# A helical minibinder against staphylococcal immunodominant antigen B

The binder covered a face of immunodominant antigen B from Staphylococcus where β-strands present tyrosines and aliphatic side chains, bordered by charged loops. In the starting model, the 74-residue binder laid its first helix across these strands and also met the target's hydrophobic N-terminal segment.

Target sequence: MNQMTKVVIATSLSVGALLGATSVGAQLPTDAHAATAQKAPYYTYKGVFNYKSNNALEDKNFYQALKADNFKYEGLKVGQSTRADVEKALGKDLKKYYAKKGITYYEKNDVIIGIDDHNKLVNLTLLVDKVEHSDKAIRDHVKSGEIFDAKTTQVAFYPGNSIVIKAKGSMA

Starting binder: DELEDNLDFLFFTTNVIINRRVRKSKKKRKIRKLLREIKREFYRRYKENPEKAHEIMSEVVDELDRRVKEIEKQ

All structures and binding effects here were computed, and none was measured. Each candidate carried one mutation and was compared with the reference, the best design up to that point. Only improvements were carried forward.

## The first helix and the target's N-terminal segment

The first candidate changed I to Y at position 17, where the isoleucine lay against target V7, L127, D129 and N161. The thing to know about this mutation is that it weakened the predicted interaction. The tyrosine touched only D129 and G160, and the binder shifted, suggesting that the ring was too bulky for the site.

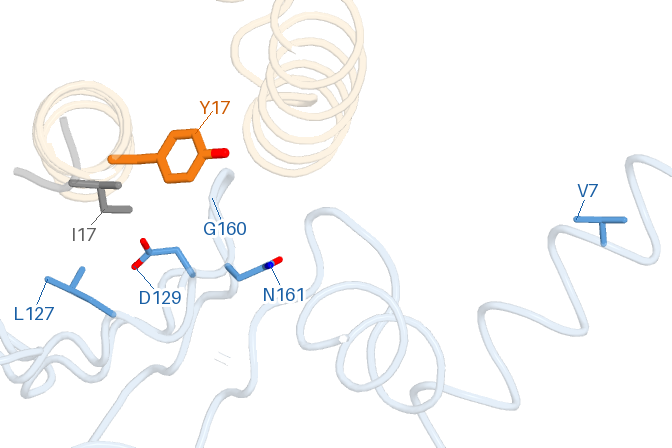
I to Y at position 17 near target L127, D129 and G160, with the old side chain gray, the new one orange and target residues blue. Only one of the repeated predictions is pictured each time, with dashes for its possible hydrogen bonds; some don't hold up in repeat predictions, and the text doesn't count them.

One turn along, R21 of the binder made a hydrogen bond to target Q3 and a salt bridge to D129. Following R to K at position 21, the modelled complex was about equally stable. Lysine kept both interactions, so either positive side chain seemed to serve.

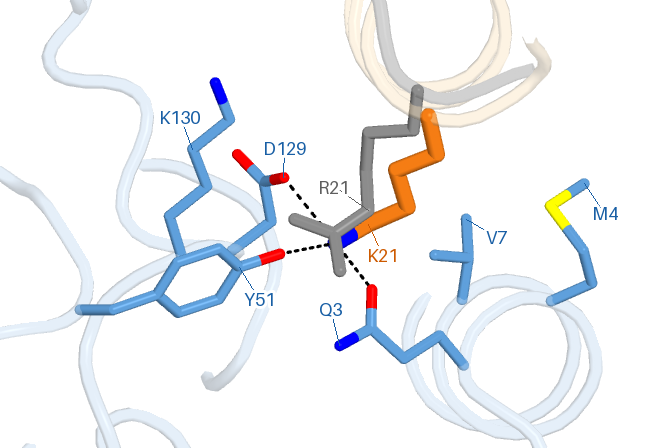
R to K at position 21, with target Q3, V7 and D129.

Next came E to F at position 72, in the third helix, where the glutamate rested against target M1. Predicted binding held. The ring found target N2 and M4 instead, apparently trading one peripheral contact for another.

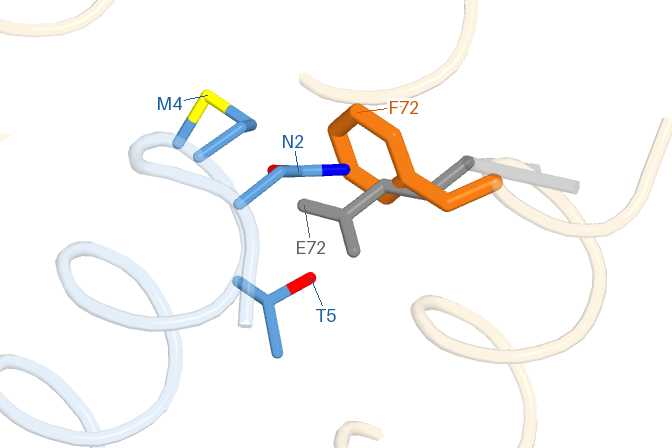
E to F at position 72 near target N2 and M4, with the old binder superimposed on the new pose.

L to S at position 7 replaced a leucine that touched target V15 and L18. This likely made the binder neither tighter nor looser than the reference. Serine found no lasting partner, but the binder moved and its D62 paired with target R139, which may have offset the loss.

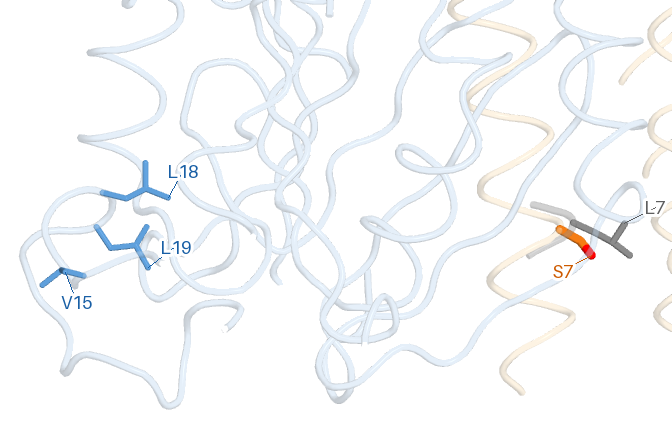
L to S at position 7, with target V15, L18 and L19.

Binder V16 sat among target Y97, E107 and I112. The thing to know about V to A at position 16 is that it weakened the computed interaction. Alanine reached only Y97, with an added backbone hydrogen bond, and was probably too small to cover the hydrophobic surface at I112.

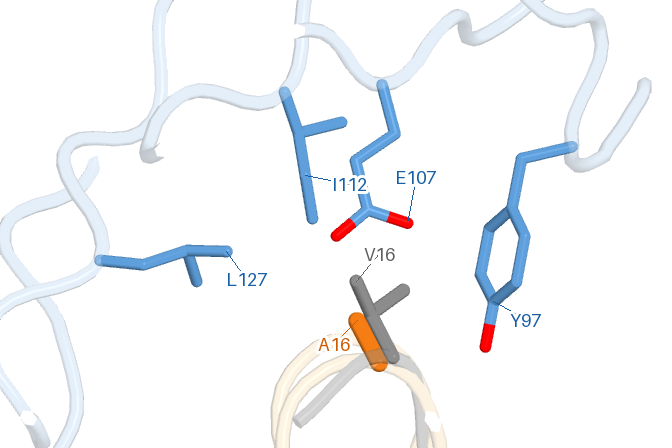
V to A at position 16, with target Y97, E107 and I112.

In the third helix, binder M57 leaned on target V15. Following M to S at position 57, the complex was predicted to be about as stable as before. Serine made no persistent contact, which suggested that the contact with V15 had contributed little.

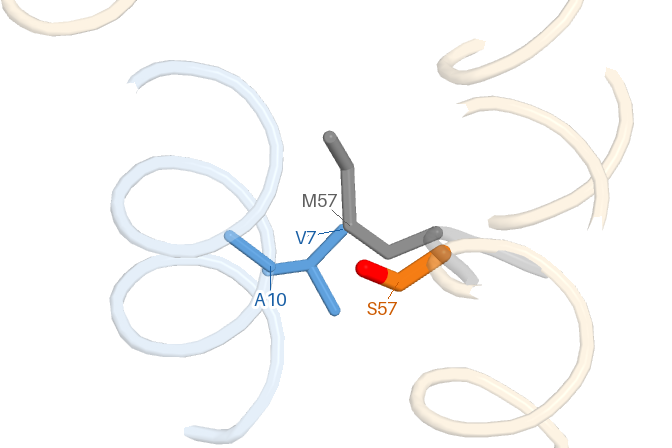
M to S at position 57 near target V7 and A10, with the old binder superimposed on the new pose.

## Around the target's Y158 and D129

The leucine at binder position 10 touched target S14, V15 and Y158. With L to Y at position 10, predicted binding improved, and this candidate became the reference. The tyrosine lay against Y158 and N161, plausibly because an aromatic ring suits a surface that is partly flat and partly polar.

The binder also shifted. Its L3 and L7 gave up contacts with the target's N-terminal segment, while its N6 gained contact with target I147 and a backbone hydrogen bond to Y158. The benefit may have come from this reseating as much as from the ring.

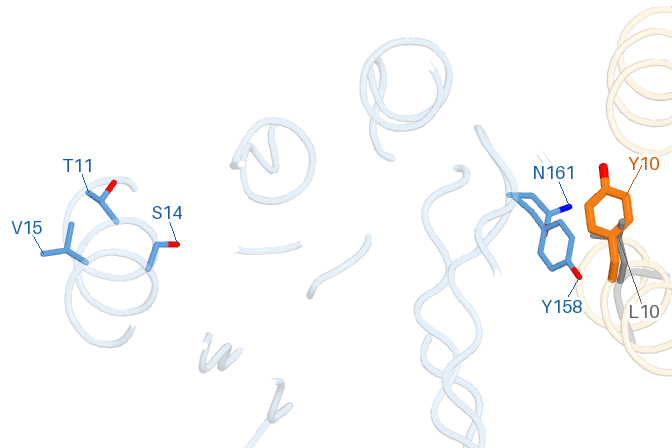
L to Y at position 10, with target V15, Y158 and N161.

In the new pose, binder I17 touched target D129 and N161. I to K at position 17 likely made the binder looser than the reference. Lysine lay along L127 and D129 and hydrogen-bonded to S162 and the G160 backbone, but the pose moved and binder N6 left target I147. Like tyrosine, it may have been too long and polar to replace a compact hydrophobe.

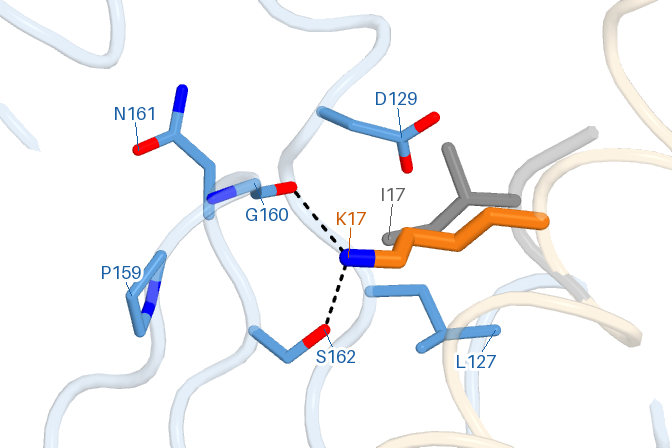
I to K at position 17 near target L127, D129, G160 and S162, with the old binder superimposed on the new pose.

## The start of the first helix

Binder N6 now touched target I147 and hydrogen-bonded to Y158 and K166. The thing to know about N to R at position 6 is that it weakened the modelled interaction. Arginine kept only the I147 contact. Losing both hydrogen bonds, and bringing a positive charge near K166, probably accounted for the result.

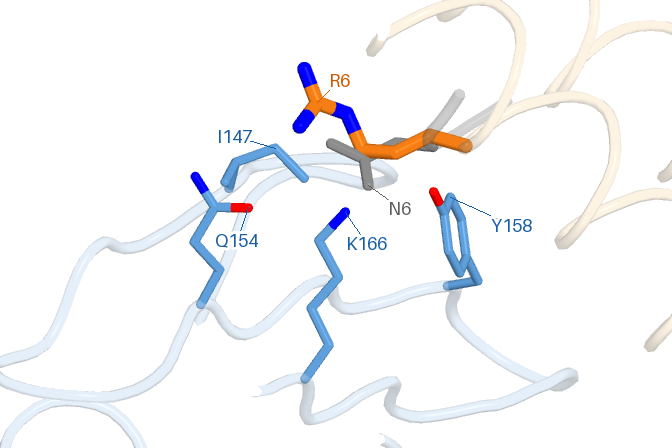
N to R at position 6, with target I147, Y158 and K166.

Binder E2 hydrogen-bonded to target Q154 but sat close to the like charge of D149. Following E to K at position 2, the predicted complex was more stable, and this became the reference. Lysine had no steady partner, so the gain seemed to come from relieving repulsion.

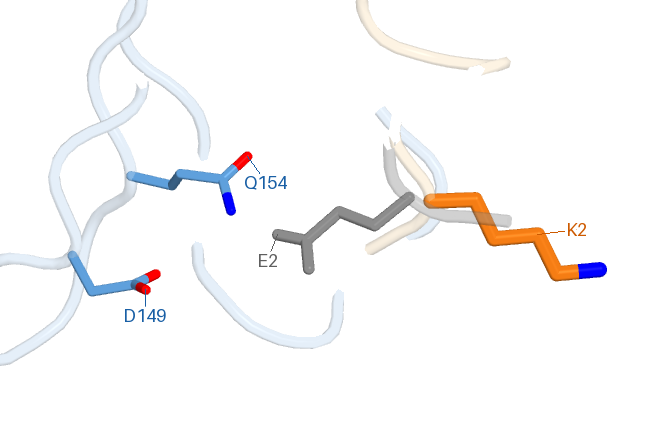
E to K at position 2, with target D149 and Q154.

N to R at position 6 was then tried on this reference, where the asparagine still contacted target I147, Y158 and K166. Computed binding worsened. Arginine again kept only I147, and binder T13 again lost its hydrogen bond to target S162. A new salt bridge from binder D1 to K166 apparently did not compensate.

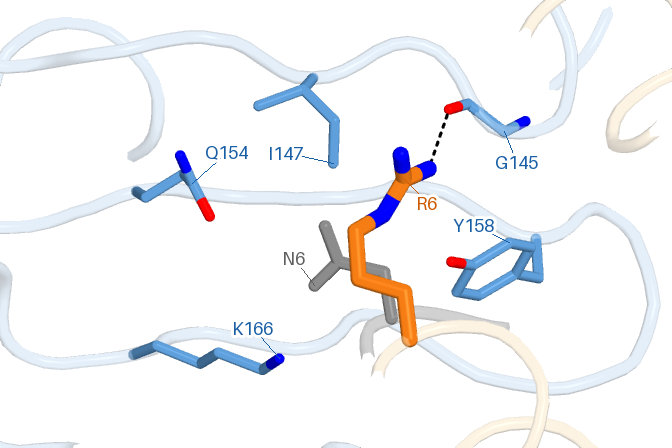
N to R at position 6 in the binder carrying K2, with target I147, Y158 and K166.

## The strand face and its margins

By now binder M57 rested on target Y158. M to R at position 57 likely loosened the binder relative to the reference. Arginine touched I147 and Y158 and hydrogen-bonded to Y158 and the G145 backbone, so the contacts alone did not explain the loss. Partly burying a charge without an acidic partner may have been costly, a penalty that serine, in the earlier pose, would not have paid.

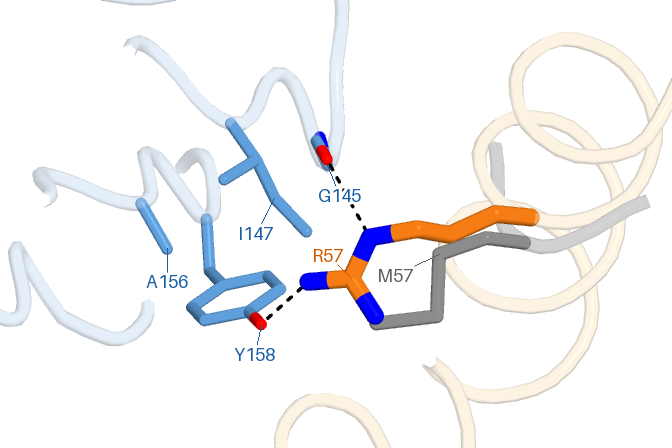
M to R at position 57, with target G145, I147 and Y158.

Binder R20 formed salt bridges with target E107, D110 and D129, despite the nearby positive charge of K130. The thing to know about R to Q at position 20 is that it weakened the predicted interaction. Glutamine reached only E107, with a hydrogen bond, and the pose shifted. This acidic cluster appeared to need a positive partner.

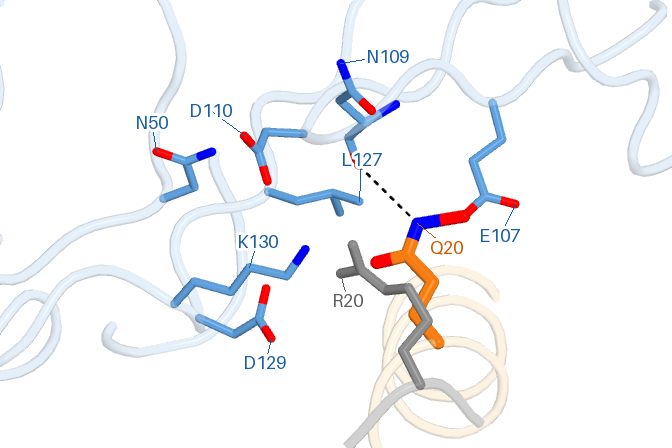
R to Q at position 20, with target E107, D110, D129 and K130.

Another candidate changed N to P at position 6, replacing the asparagine that met target I147, Y158 and K166. Following this mutation, the modelled complex was far less stable. Proline touched I147 and Q154 and kept the backbone hydrogen bond to Y158 but, like arginine, lost the bond to K166. The binder shifted, and its S58 and D62 lost hydrogen bonds to target S144. Proline lacks an amide hydrogen and may also have distorted the helix.

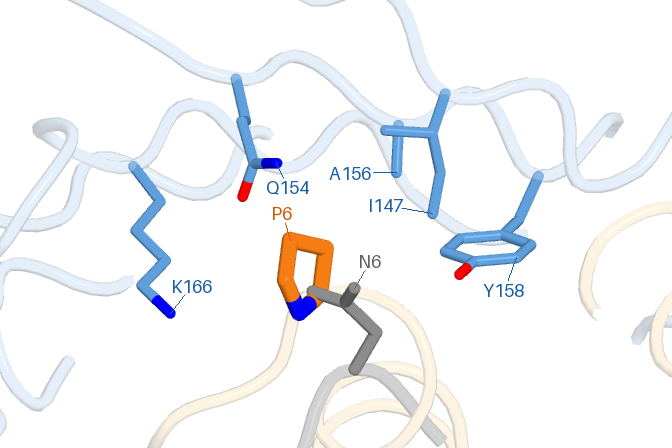
N to P at position 6, with target I147, Q154, Y158 and K166.

The aspartate at binder position 8 had no regular contact with the target. With D to E at position 8, predicted binding improved, and the reference was updated. Glutamate made no lasting contact either, and the only addition was between binder V61 and target S144. The contacts offered no clear explanation, though glutamate's greater preference for helices may have helped.

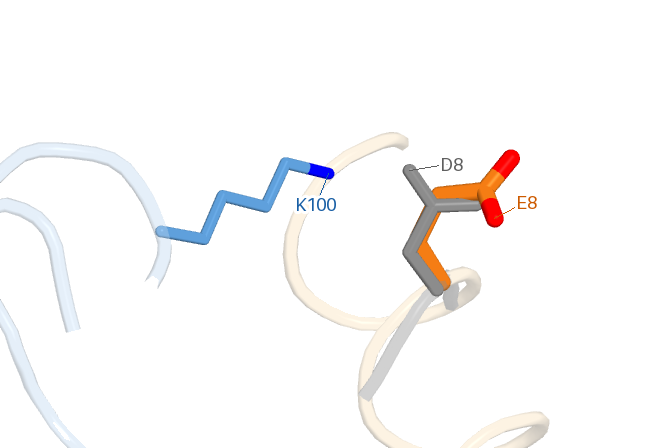
D to E at position 8, with target K100.

## The third helix

Binder K69 formed a salt bridge with target D135, close to the like charge of R139. K to I at position 69 likely made the binder much looser than the reference. Isoleucine only grazed D135, and binder L3 lost touch with target I147. The salt bridge was presumably worth more than any relief of repulsion.

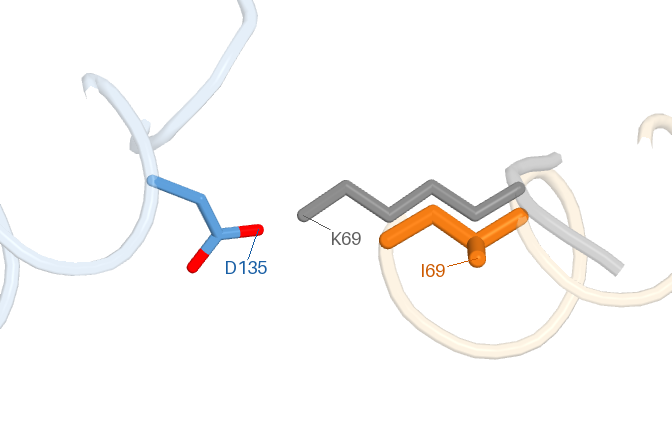
K to I at position 69, with target D135.

Binder S58 sat against target K143 and hydrogen-bonded to the backbone of S144. The thing to know about S to Y at position 58 is that it greatly weakened the computed interaction. Tyrosine spread over K143 through E146 but lost the hydrogen bond, and binder L3 and V61 lost their contacts with target I147 and S144, respectively. The ring probably kept the helix from seating closely.

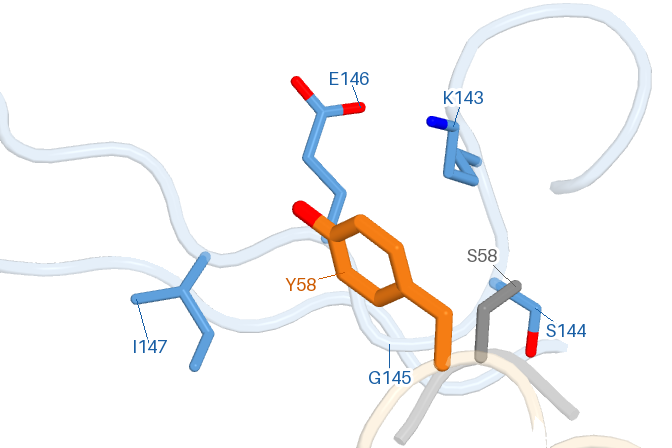
S to Y at position 58, with target K143, S144, G145 and E146.

## What the surface wants from a binder

The best design combined E to K at position 2, D to E at position 8 and L to Y at position 10. It was predicted to bind far better than the start, with a confidently modelled interface that no longer included the target's N-terminal segment.

Final binder: DKLEDNLEFYFFTTNVIINRRVRKSKKKRKIRKLLREIKREFYRRYKENPEKAHEIMSEVVDELDRRVKEIEKQ

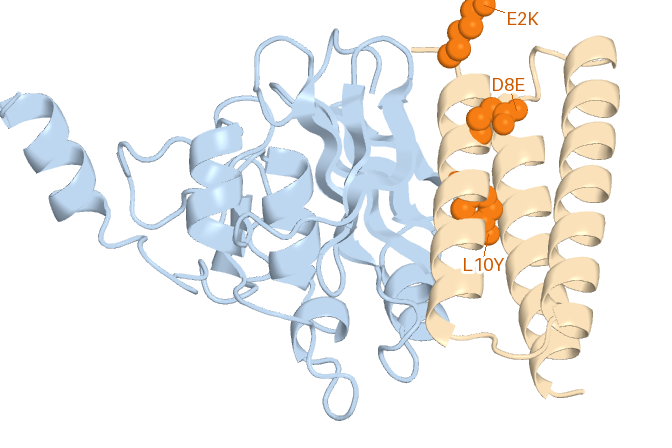
The final complex, with the target pale blue, the binder pale orange and the mutated side chains as orange spheres.

The predictions favored a hydrophobic stripe along the first helix: tyrosine at position 10 against target Y158 and N161, valine at 16 against Y97 and I112, and isoleucine at 17 against L127. Binder F9 and F12 covered target Y105, V164, Y97 and Y98, while T13 and T14 hydrogen-bonded to N161, though none of these four was mutated.

Around that stripe, the models favored asparagine at position 6, a small hydrogen-bonding serine at 58, and complementary charges. Binder R20 served the target's E107, D110 and D129, R21 paired with D129, K69 with D135, and the untested D62 and D65 with R139. Away from direct contact, glutamate was preferred to aspartate at position 8.

The predictions argued against an acid at position 2, arginine or proline at 6, alanine at 16, tyrosine or lysine at 17, arginine at 57, a bulky ring at 58, and loss of charge at 20 or 69. Extra contacts alone did not ensure better predicted binding when a side chain's size or charge seemed ill suited to the site.